Substitutions in a nanobody designed against a Lachnospiraceae UPF0122 protein

The target was HXK80_08675, a UPF0122 protein from a Lachnospiraceae bacterium, and the sequence used may be one domain of it. The site took in the N-terminal residues and parts of several nearby helices and loops. Nobody measured binding here: every structure and effect below came from a structure prediction model.

Target sequence: MDGIIDLGRLYDFYGELLTVHQRQIYEAAVYEDLSLNEIAKENGITKQGVHDLIRRCTRTMEAYEEKLHMIERFQRLQALCEETSTLCQDASLSREELAAGTEEKLQLMLQAISQD

Starting nanobody: QVQLQESGGGLVQAGGSLRLSCAASGRIGVNYAVGWFRKAPGKEREFVAAIFWFDGKIYYADSVKGRFAFSRDNAKNTVYLQMNSLKPEDTAVYYCVAIRLLGSRLGRPEYYDYWGQGTQVTVSS

Predicted structure:
Amino acid sequence: MDGIIDLGRLYDFYGELLTVHQRQIYEAAVYEDLSLNEIAKENGITKQGVHDLIRRCTRTMEAYEEKLHMIERFQRLQALCEETSTLCQDASLSREELAAGTEEKLQLMLQAISQD
Amino acid sequence: QVQLQESGGGLVQAGGSLRLSCAASGRIGVNYAVGWFRKAPGKEREFVAAIFWFDGKIYYADSVKGRFAFSRDNAKNTVYLQMNSLKPEDTAVYYCVAIRLLGSRLGRPEYYDYWGQGTQVTVSS
């Protein structure tokens, strides 16, 4: 459940795959938080047309994530960084335990970077 | 702005059921999640369930999966939590919550900007 991929996250990684028109509408809904009604009026289309466009854009970017896994890798790296920070803050670890745990996390980070 | 009002809490025997309601006033945008957290005495706030508003996908905590059912009524701008097979461990104040998702995590209570007043659920043994 902490692994939700929201509309902003998809756009951050894959938004350049959309047309200029698609990006403008997507950004208005997601980043400007405009209502679908407002977007529809500004673009001379229906509210349902706006919703359908956003849905199609979302599906396109999701299909790229299913093949490329860029968001998944980013989330994995982020989690490994947080785990490493927790290790470094654990005063109960010996220097040897800290070194071994940190090296293990670094190796997992390298694997996540080269994962294809 | 979103305002959230819960109802439906109460006292029930173990094995029983309750249905919580949360009416939302104001507009819920496409990149929002609406759901439930709970707070038991001596425990941290725990994620229960949420719906991603745009696509209607529902997320459950493992502790309630299969026993609780989340639903949405778009016409009334209301979400529901049907709680079945209740256990004493489910005793808590249940809060309706909402968040605008911009890279946020559903399970992190500090990311939720909108909280209802809470409704007490008590499950007796």

Numbering runs sequentially along each chain, without an antibody scheme. Each variant was made from the parent, meaning the best design up to that point, and compared with it. All substitutions were in the binder.

The first variant was R27E + L102T. In CDR1, R27 formed a salt bridge with target D33, hydrogen bonded to its backbone and touched target S35, while L102 in CDR3 rested against target Y31. Against the parent, this variant likely lost on binding by a wide margin. The model could not place it reliably. Putting a negative charge beside an aspartate is a plausible cause, although the smaller, more polar threonine may also have contributed.

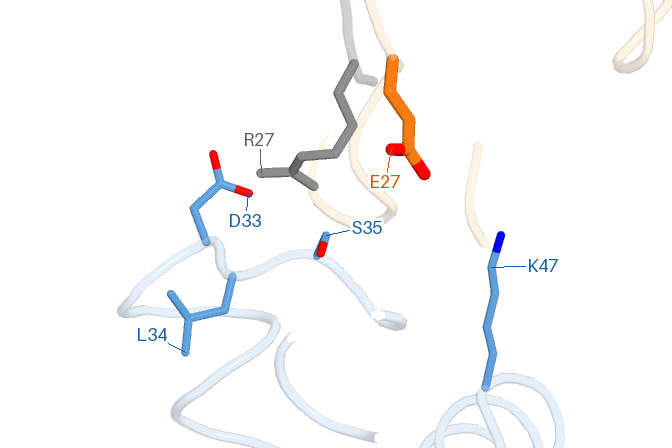
R27E overlaid on the parent's pose near target D33, L34, S35 and K47, with the old side chain gray, the new one orange and target residues blue. The close-ups each come from a single predicted structure, whose polar contacts are dashed; the text counts only contacts that most of the models share.

Y32L changed a CDR1 tyrosine that lay against target D33 and hydrogen bonded to it. The predicted consequence was greatly weakened binding, with no dependable pose. Leucine has neither the hydroxyl nor the flat ring, so it probably made a poor neighbor for a carboxylate.

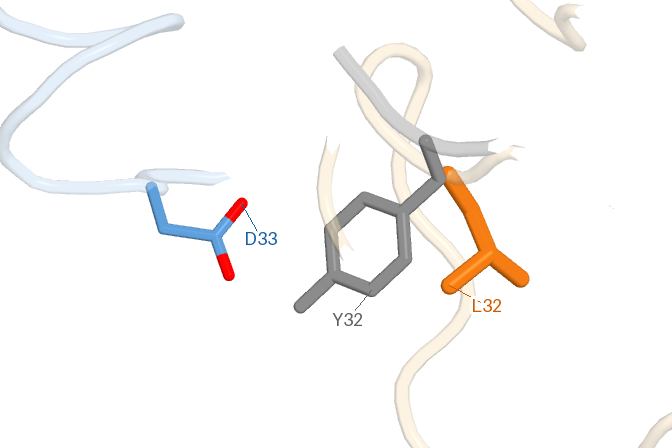
Y32L overlaid on the parent's pose beside target D33.

F52H + D55L altered CDR2, where F52 packed against target I4 and L7 and D55 had no consistent partner. With this pair, the binder was expected to bind more tightly, and it became the parent. The pose shifted. H52 hydrogen bonded to the backbone of target I5 and contacted I5 and L7, while L55 reached target I5 and T58 and made a backbone hydrogen bond to target R55. Binder F37 and I99 also met target M1, though a few contacts elsewhere were lost. A ring able to hydrogen bond and a leucine beside nonpolar groups both make chemical sense, but neither was tested alone.

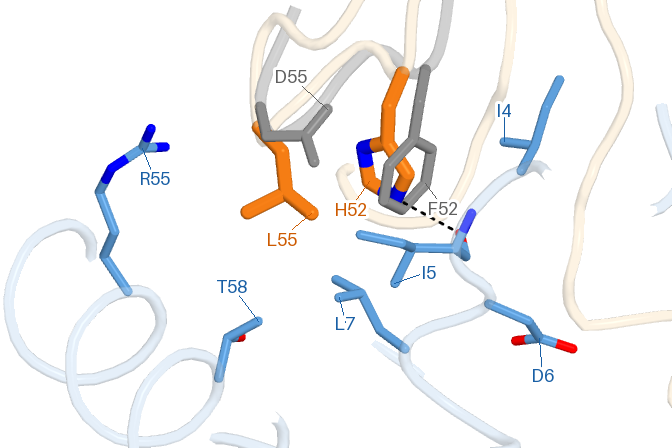
F52H + D55L with target I4, I5, D6, L7, R55 and T58.

L55F + L106Y replaced that new leucine, which sat on target I5 and T58, along with a CDR3 leucine that had no stable contact. Afterward, the predicted affinity was lower. F55 touched target I5, L7, R55 and T58, but the backbone hydrogen bond to R55 disappeared, and Y106 found no partner. The larger ring may have nudged CDR2 out of position, though the tyrosine cannot be excluded as a cause.

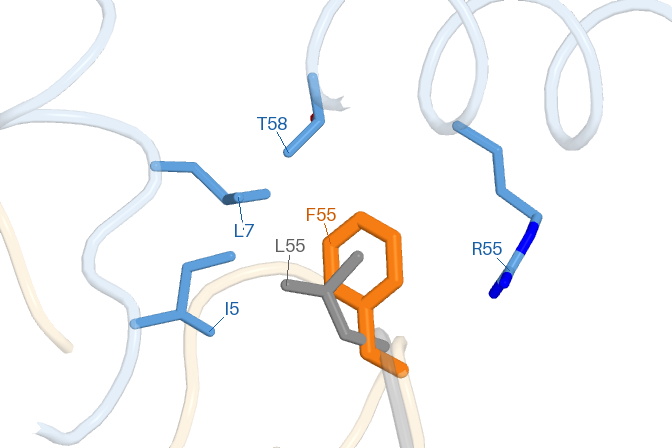
L55F with target I5, L7, R55 and T58.

G29P + N31H returned to CDR1. G29 only grazed target D33, whereas N31 hydrogen bonded to target D6 and the backbone of L7, and packed against target L7 and V30. This variant probably bound far worse, and its placement was uncertain. Histidine may not reproduce the geometry of the small amide, and proline could have restricted a loop that needed glycine's flexibility.

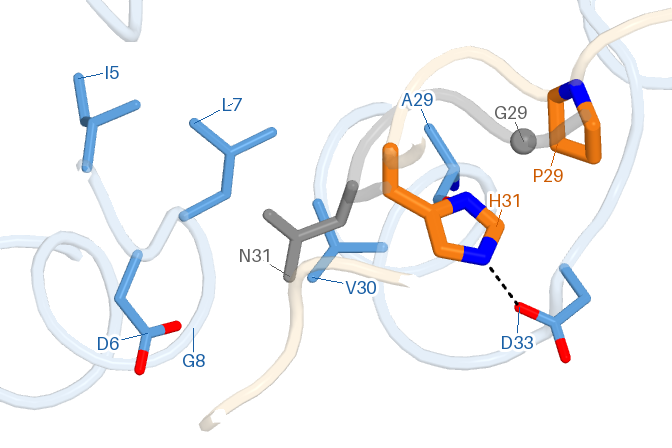
G29P + N31H near target D6, L7, A29, V30 and D33.

H52F + L106H restored the original phenylalanine in place of the histidine that held the target's I5 backbone and touched I5 and L7. L106 still had no regular partner. With these substitutions, the computed affinity fell sharply. F52 lay against target I4 and D6 without the hydrogen bond, binder L55 lost target I5, and H106 made no lasting contact. This supported a role for histidine at 52, without separating it from the change at 106.

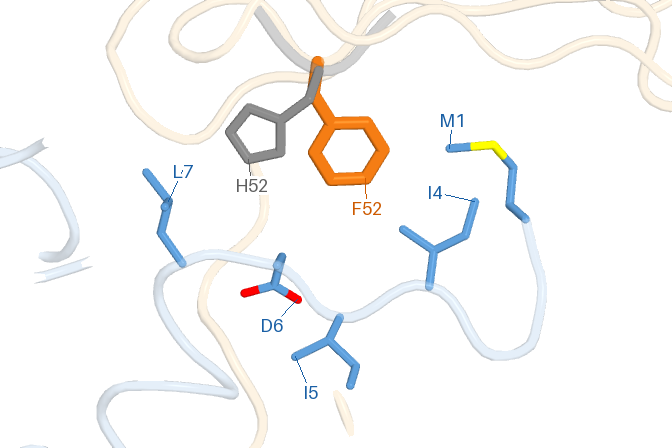
H52F with target M1, I4, I5, D6 and L7.

In Y59P + L101I, the CDR2 tyrosine had packed against target I4 and hydrogen bonded to the I5 backbone, and the CDR3 leucine had touched target I4 and D6. Compared with the parent, the variant likely lost on binding. P59 contacted target G3 and I4 but made no hydrogen bond, and I101 kept only D6. Either change could have loosened the hold on the target's N-terminal stretch.

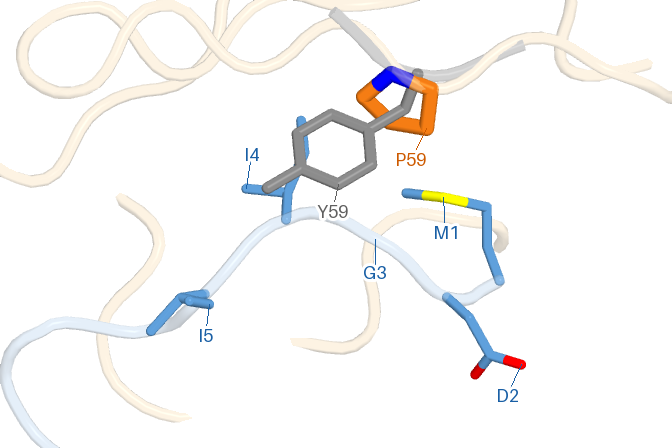
Y59P beside target residues M1 through I5.

A33L enlarged a CDR1 alanine that only just reached target M1 and I4. The modelled consequence was strengthened binding, and this variant became the parent. L33 packed against target I4, probably filling nonpolar space that a methyl group had left open. Elsewhere, binder Y32 settled against target D33 and binder L106 against target F74, while H52 lost its packing with target I5 and L101 with I4. As a single substitution, the leucine could take the credit, even if part of its effect was indirect.

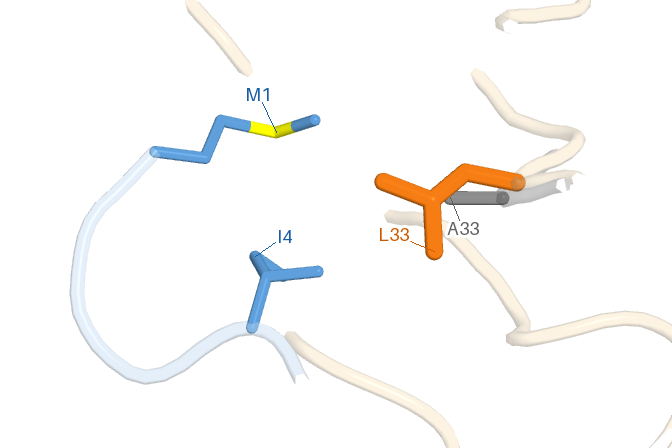
A33L with target M1 and I4.

N31M + Y32H replaced the asparagine bonded to target D6 and the L7 backbone, together with the tyrosine bonded to target D33. The binder was expected to bind much less tightly, and no trustworthy pose emerged. Methionine cannot supply the amide's hydrogen bonds, and histidine is shorter than tyrosine, so either polar attachment may have failed.

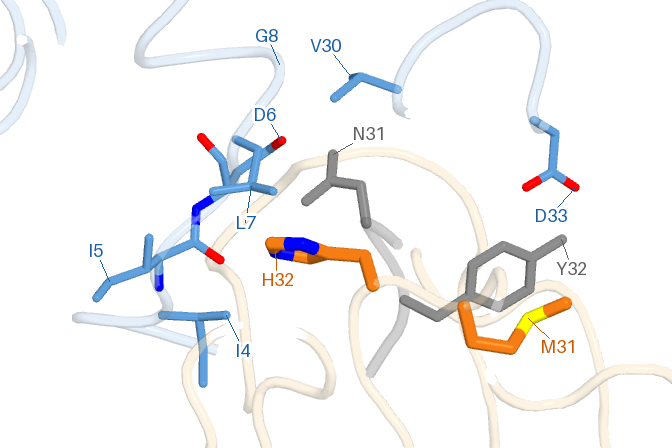
N31M + Y32H overlaid on the parent's pose near target D6, L7, V30 and D33.

Next came L55F + L102R. In this parent, L55 contacted target I5 and L7 and made its backbone bond to target R55, while L102 merely brushed target D6 and Y31. After the change, the predicted affinity was much lower. F55 again touched target I5, L7, R55 and T58 without the hydrogen bond, and R102 lay against target Y31. Binder N31, H52 and L106 each lost a packing partner, despite some gains elsewhere. Both variants carrying F55 thus lost the same bond, which suggests a poor fit for the ring, although each had a second substitution.

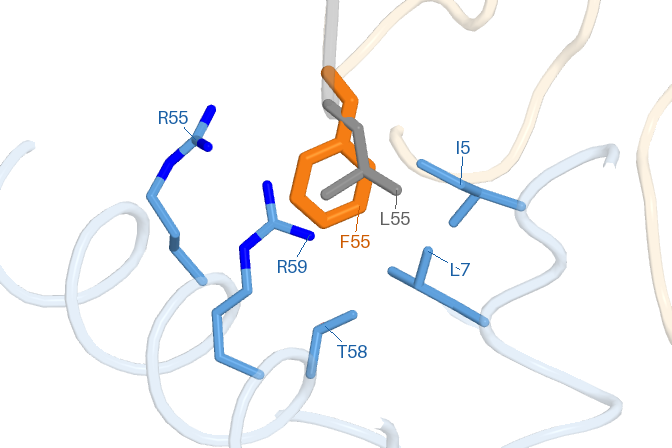
L55F with target I5, L7, R55, T58 and R59.

F54P + L106F involved two hydrophobic contacts. F54 in CDR2 sat against target H51, I54 and R55, with a backbone hydrogen bond to R55, and L106 lay against target F13 and F74. The variant probably bound far worse, and the model settled on no reliable arrangement. Proline removes both the aromatic surface and the backbone NH, which could have disrupted CDR2. Crowding by F106 was also possible.

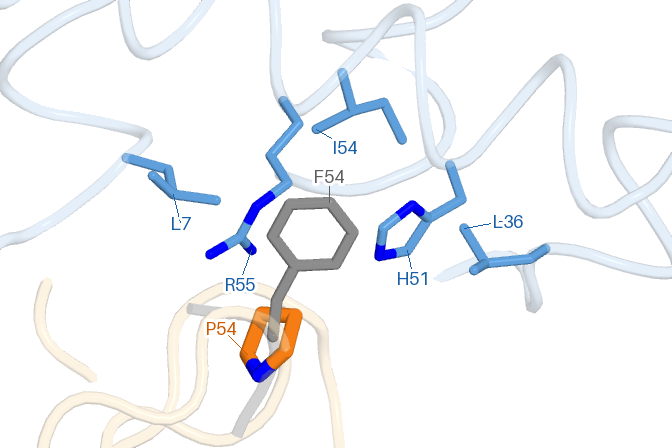
F54P overlaid on the parent's pose near target L7, L36, H51, I54 and R55.

N31D swapped an amide for a carboxylate at the position that hydrogen bonded to target D6 and the L7 backbone and touched target L7 and V30. With it, the modelled affinity fell. D31 kept the packing and bonded to the backbone of target L7 and G8, but its negative charge now sat close to target D6. Hydrogen bonds from binder Y59 and G103 also vanished. Since the shape hardly changed, charge repulsion and the loss of a hydrogen bond donor were the likely reasons.

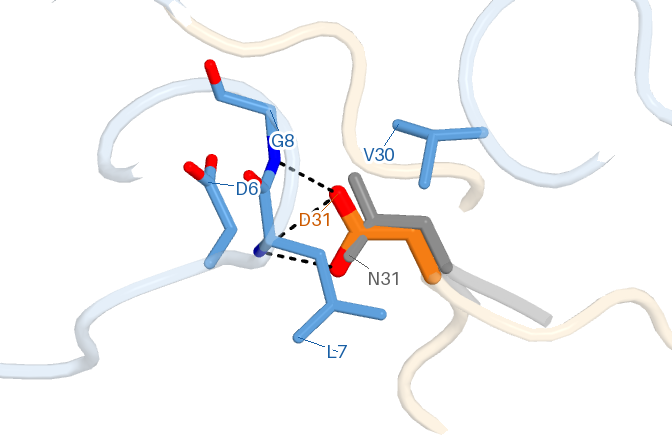
N31D with target D6, L7, G8 and V30.

R105K + R108K exchanged two CDR3 arginines. R105 made a backbone hydrogen bond to target D12, and R108 skimmed target Q78 and E82. Against the parent, the pair likely tied on binding and was not kept. K105 packed against D12 instead, and K108 remained peripheral. Both retained a positive charge near acidic residues, and arginine itself seemed unnecessary.

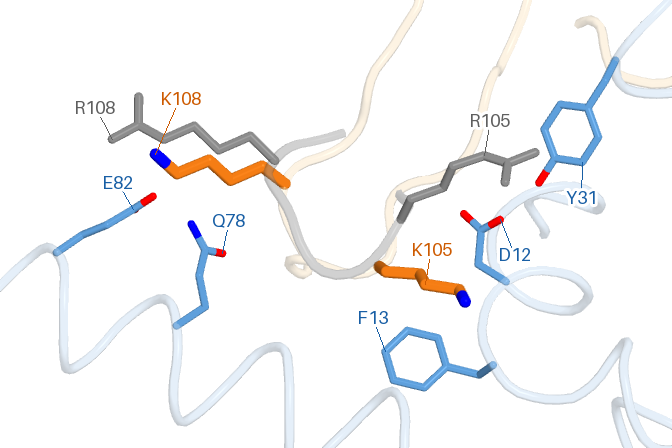
R105K + R108K near target D12, F13, Y31, Q78 and E82.

R108H changed only the arginine that lightly touched target Q78 and E82. The predicted consequence was preserved binding, so the parent stayed. H108 grazed Q78, and neighboring binder G107 gained a backbone hydrogen bond to it. This side chain apparently contributed little.

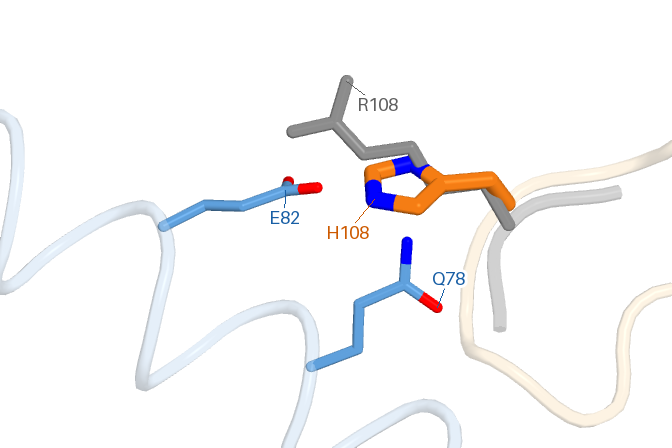
R108H with target Q78 and E82.

R100S + G107Q replaced a CDR3 arginine that formed a salt bridge with target D33 and bonded to the target's Y31 backbone, plus a glycine in marginal contact with target F74 and Q78. The binder was expected to bind about as tightly, and the parent was retained. Neither new residue held a contact, binder Y32 lost target D33, and binder S104 lost target D12. New packing against target L7 and I4 may have compensated, but the contacts did not fully explain the tie. It also cautioned against blaming the Y32L result on one hydrogen bond, since that tyrosine may support the loop as well.

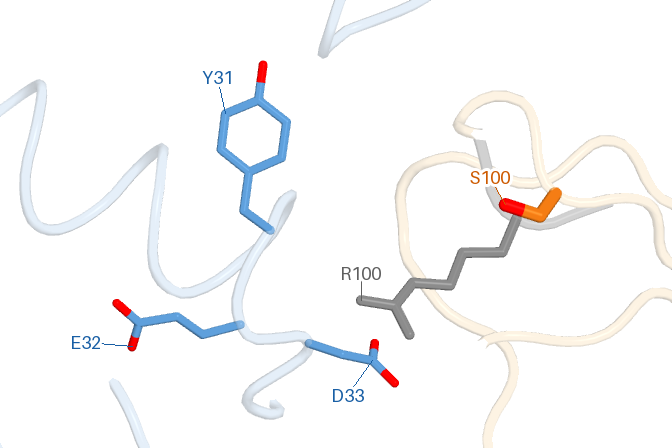
R100S near target Y31, E32 and D33.

The best design overall carried A33L + F52H + D55L. It was predicted to bind far better than the starting nanobody, with moderate confidence in the modelled interface.

Final nanobody: QVQLQESGGGLVQAGGSLRLSCAASGRIGVNYLVGWFRKAPGKEREFVAAIHWFLGKIYYADSVKGRFAFSRDNAKNTVYLQMNSLKPEDTAVYYCVAIRLLGSRLGRPEYYDYWGQGTQVTVSS

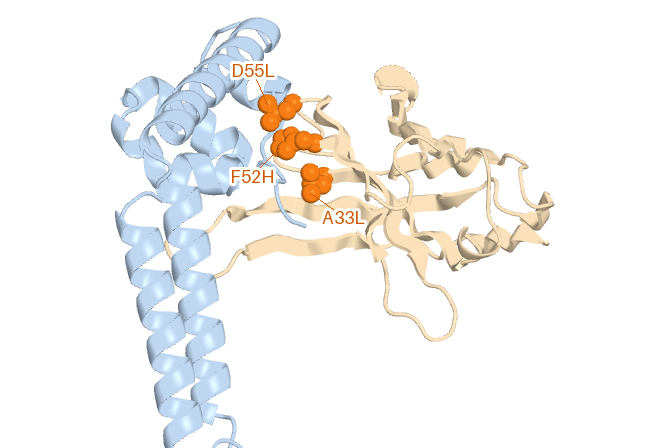
The final complex, with the target pale blue, the binder pale orange and side chains that differ from the start shown as orange spheres.

For this target, the predictions favored close hydrophobic packing around its I4, I5 and L7, combined with hydrogen bonds to that stretch. In the binder, that meant leucine at 33, histidine at 52 paired with leucine at 55, and a neutral asparagine at 31 facing target D6. They also favored keeping tyrosine at 32 beside target D33, tyrosine at 59 on the target's I5 backbone, and phenylalanine at 54 against target H51, I54 and R55, though the evidence for 54 and 59 came from paired substitutions. Binder positions 100, 105, 107 and 108 tolerated the replacements tried. The clearest things to avoid were a negative charge at 31 and leucine at 32. With less certainty, the predictions also argued against an acid at 27, bulkier residues at 31, phenylalanine at 55 and prolines in CDR1 or CDR2.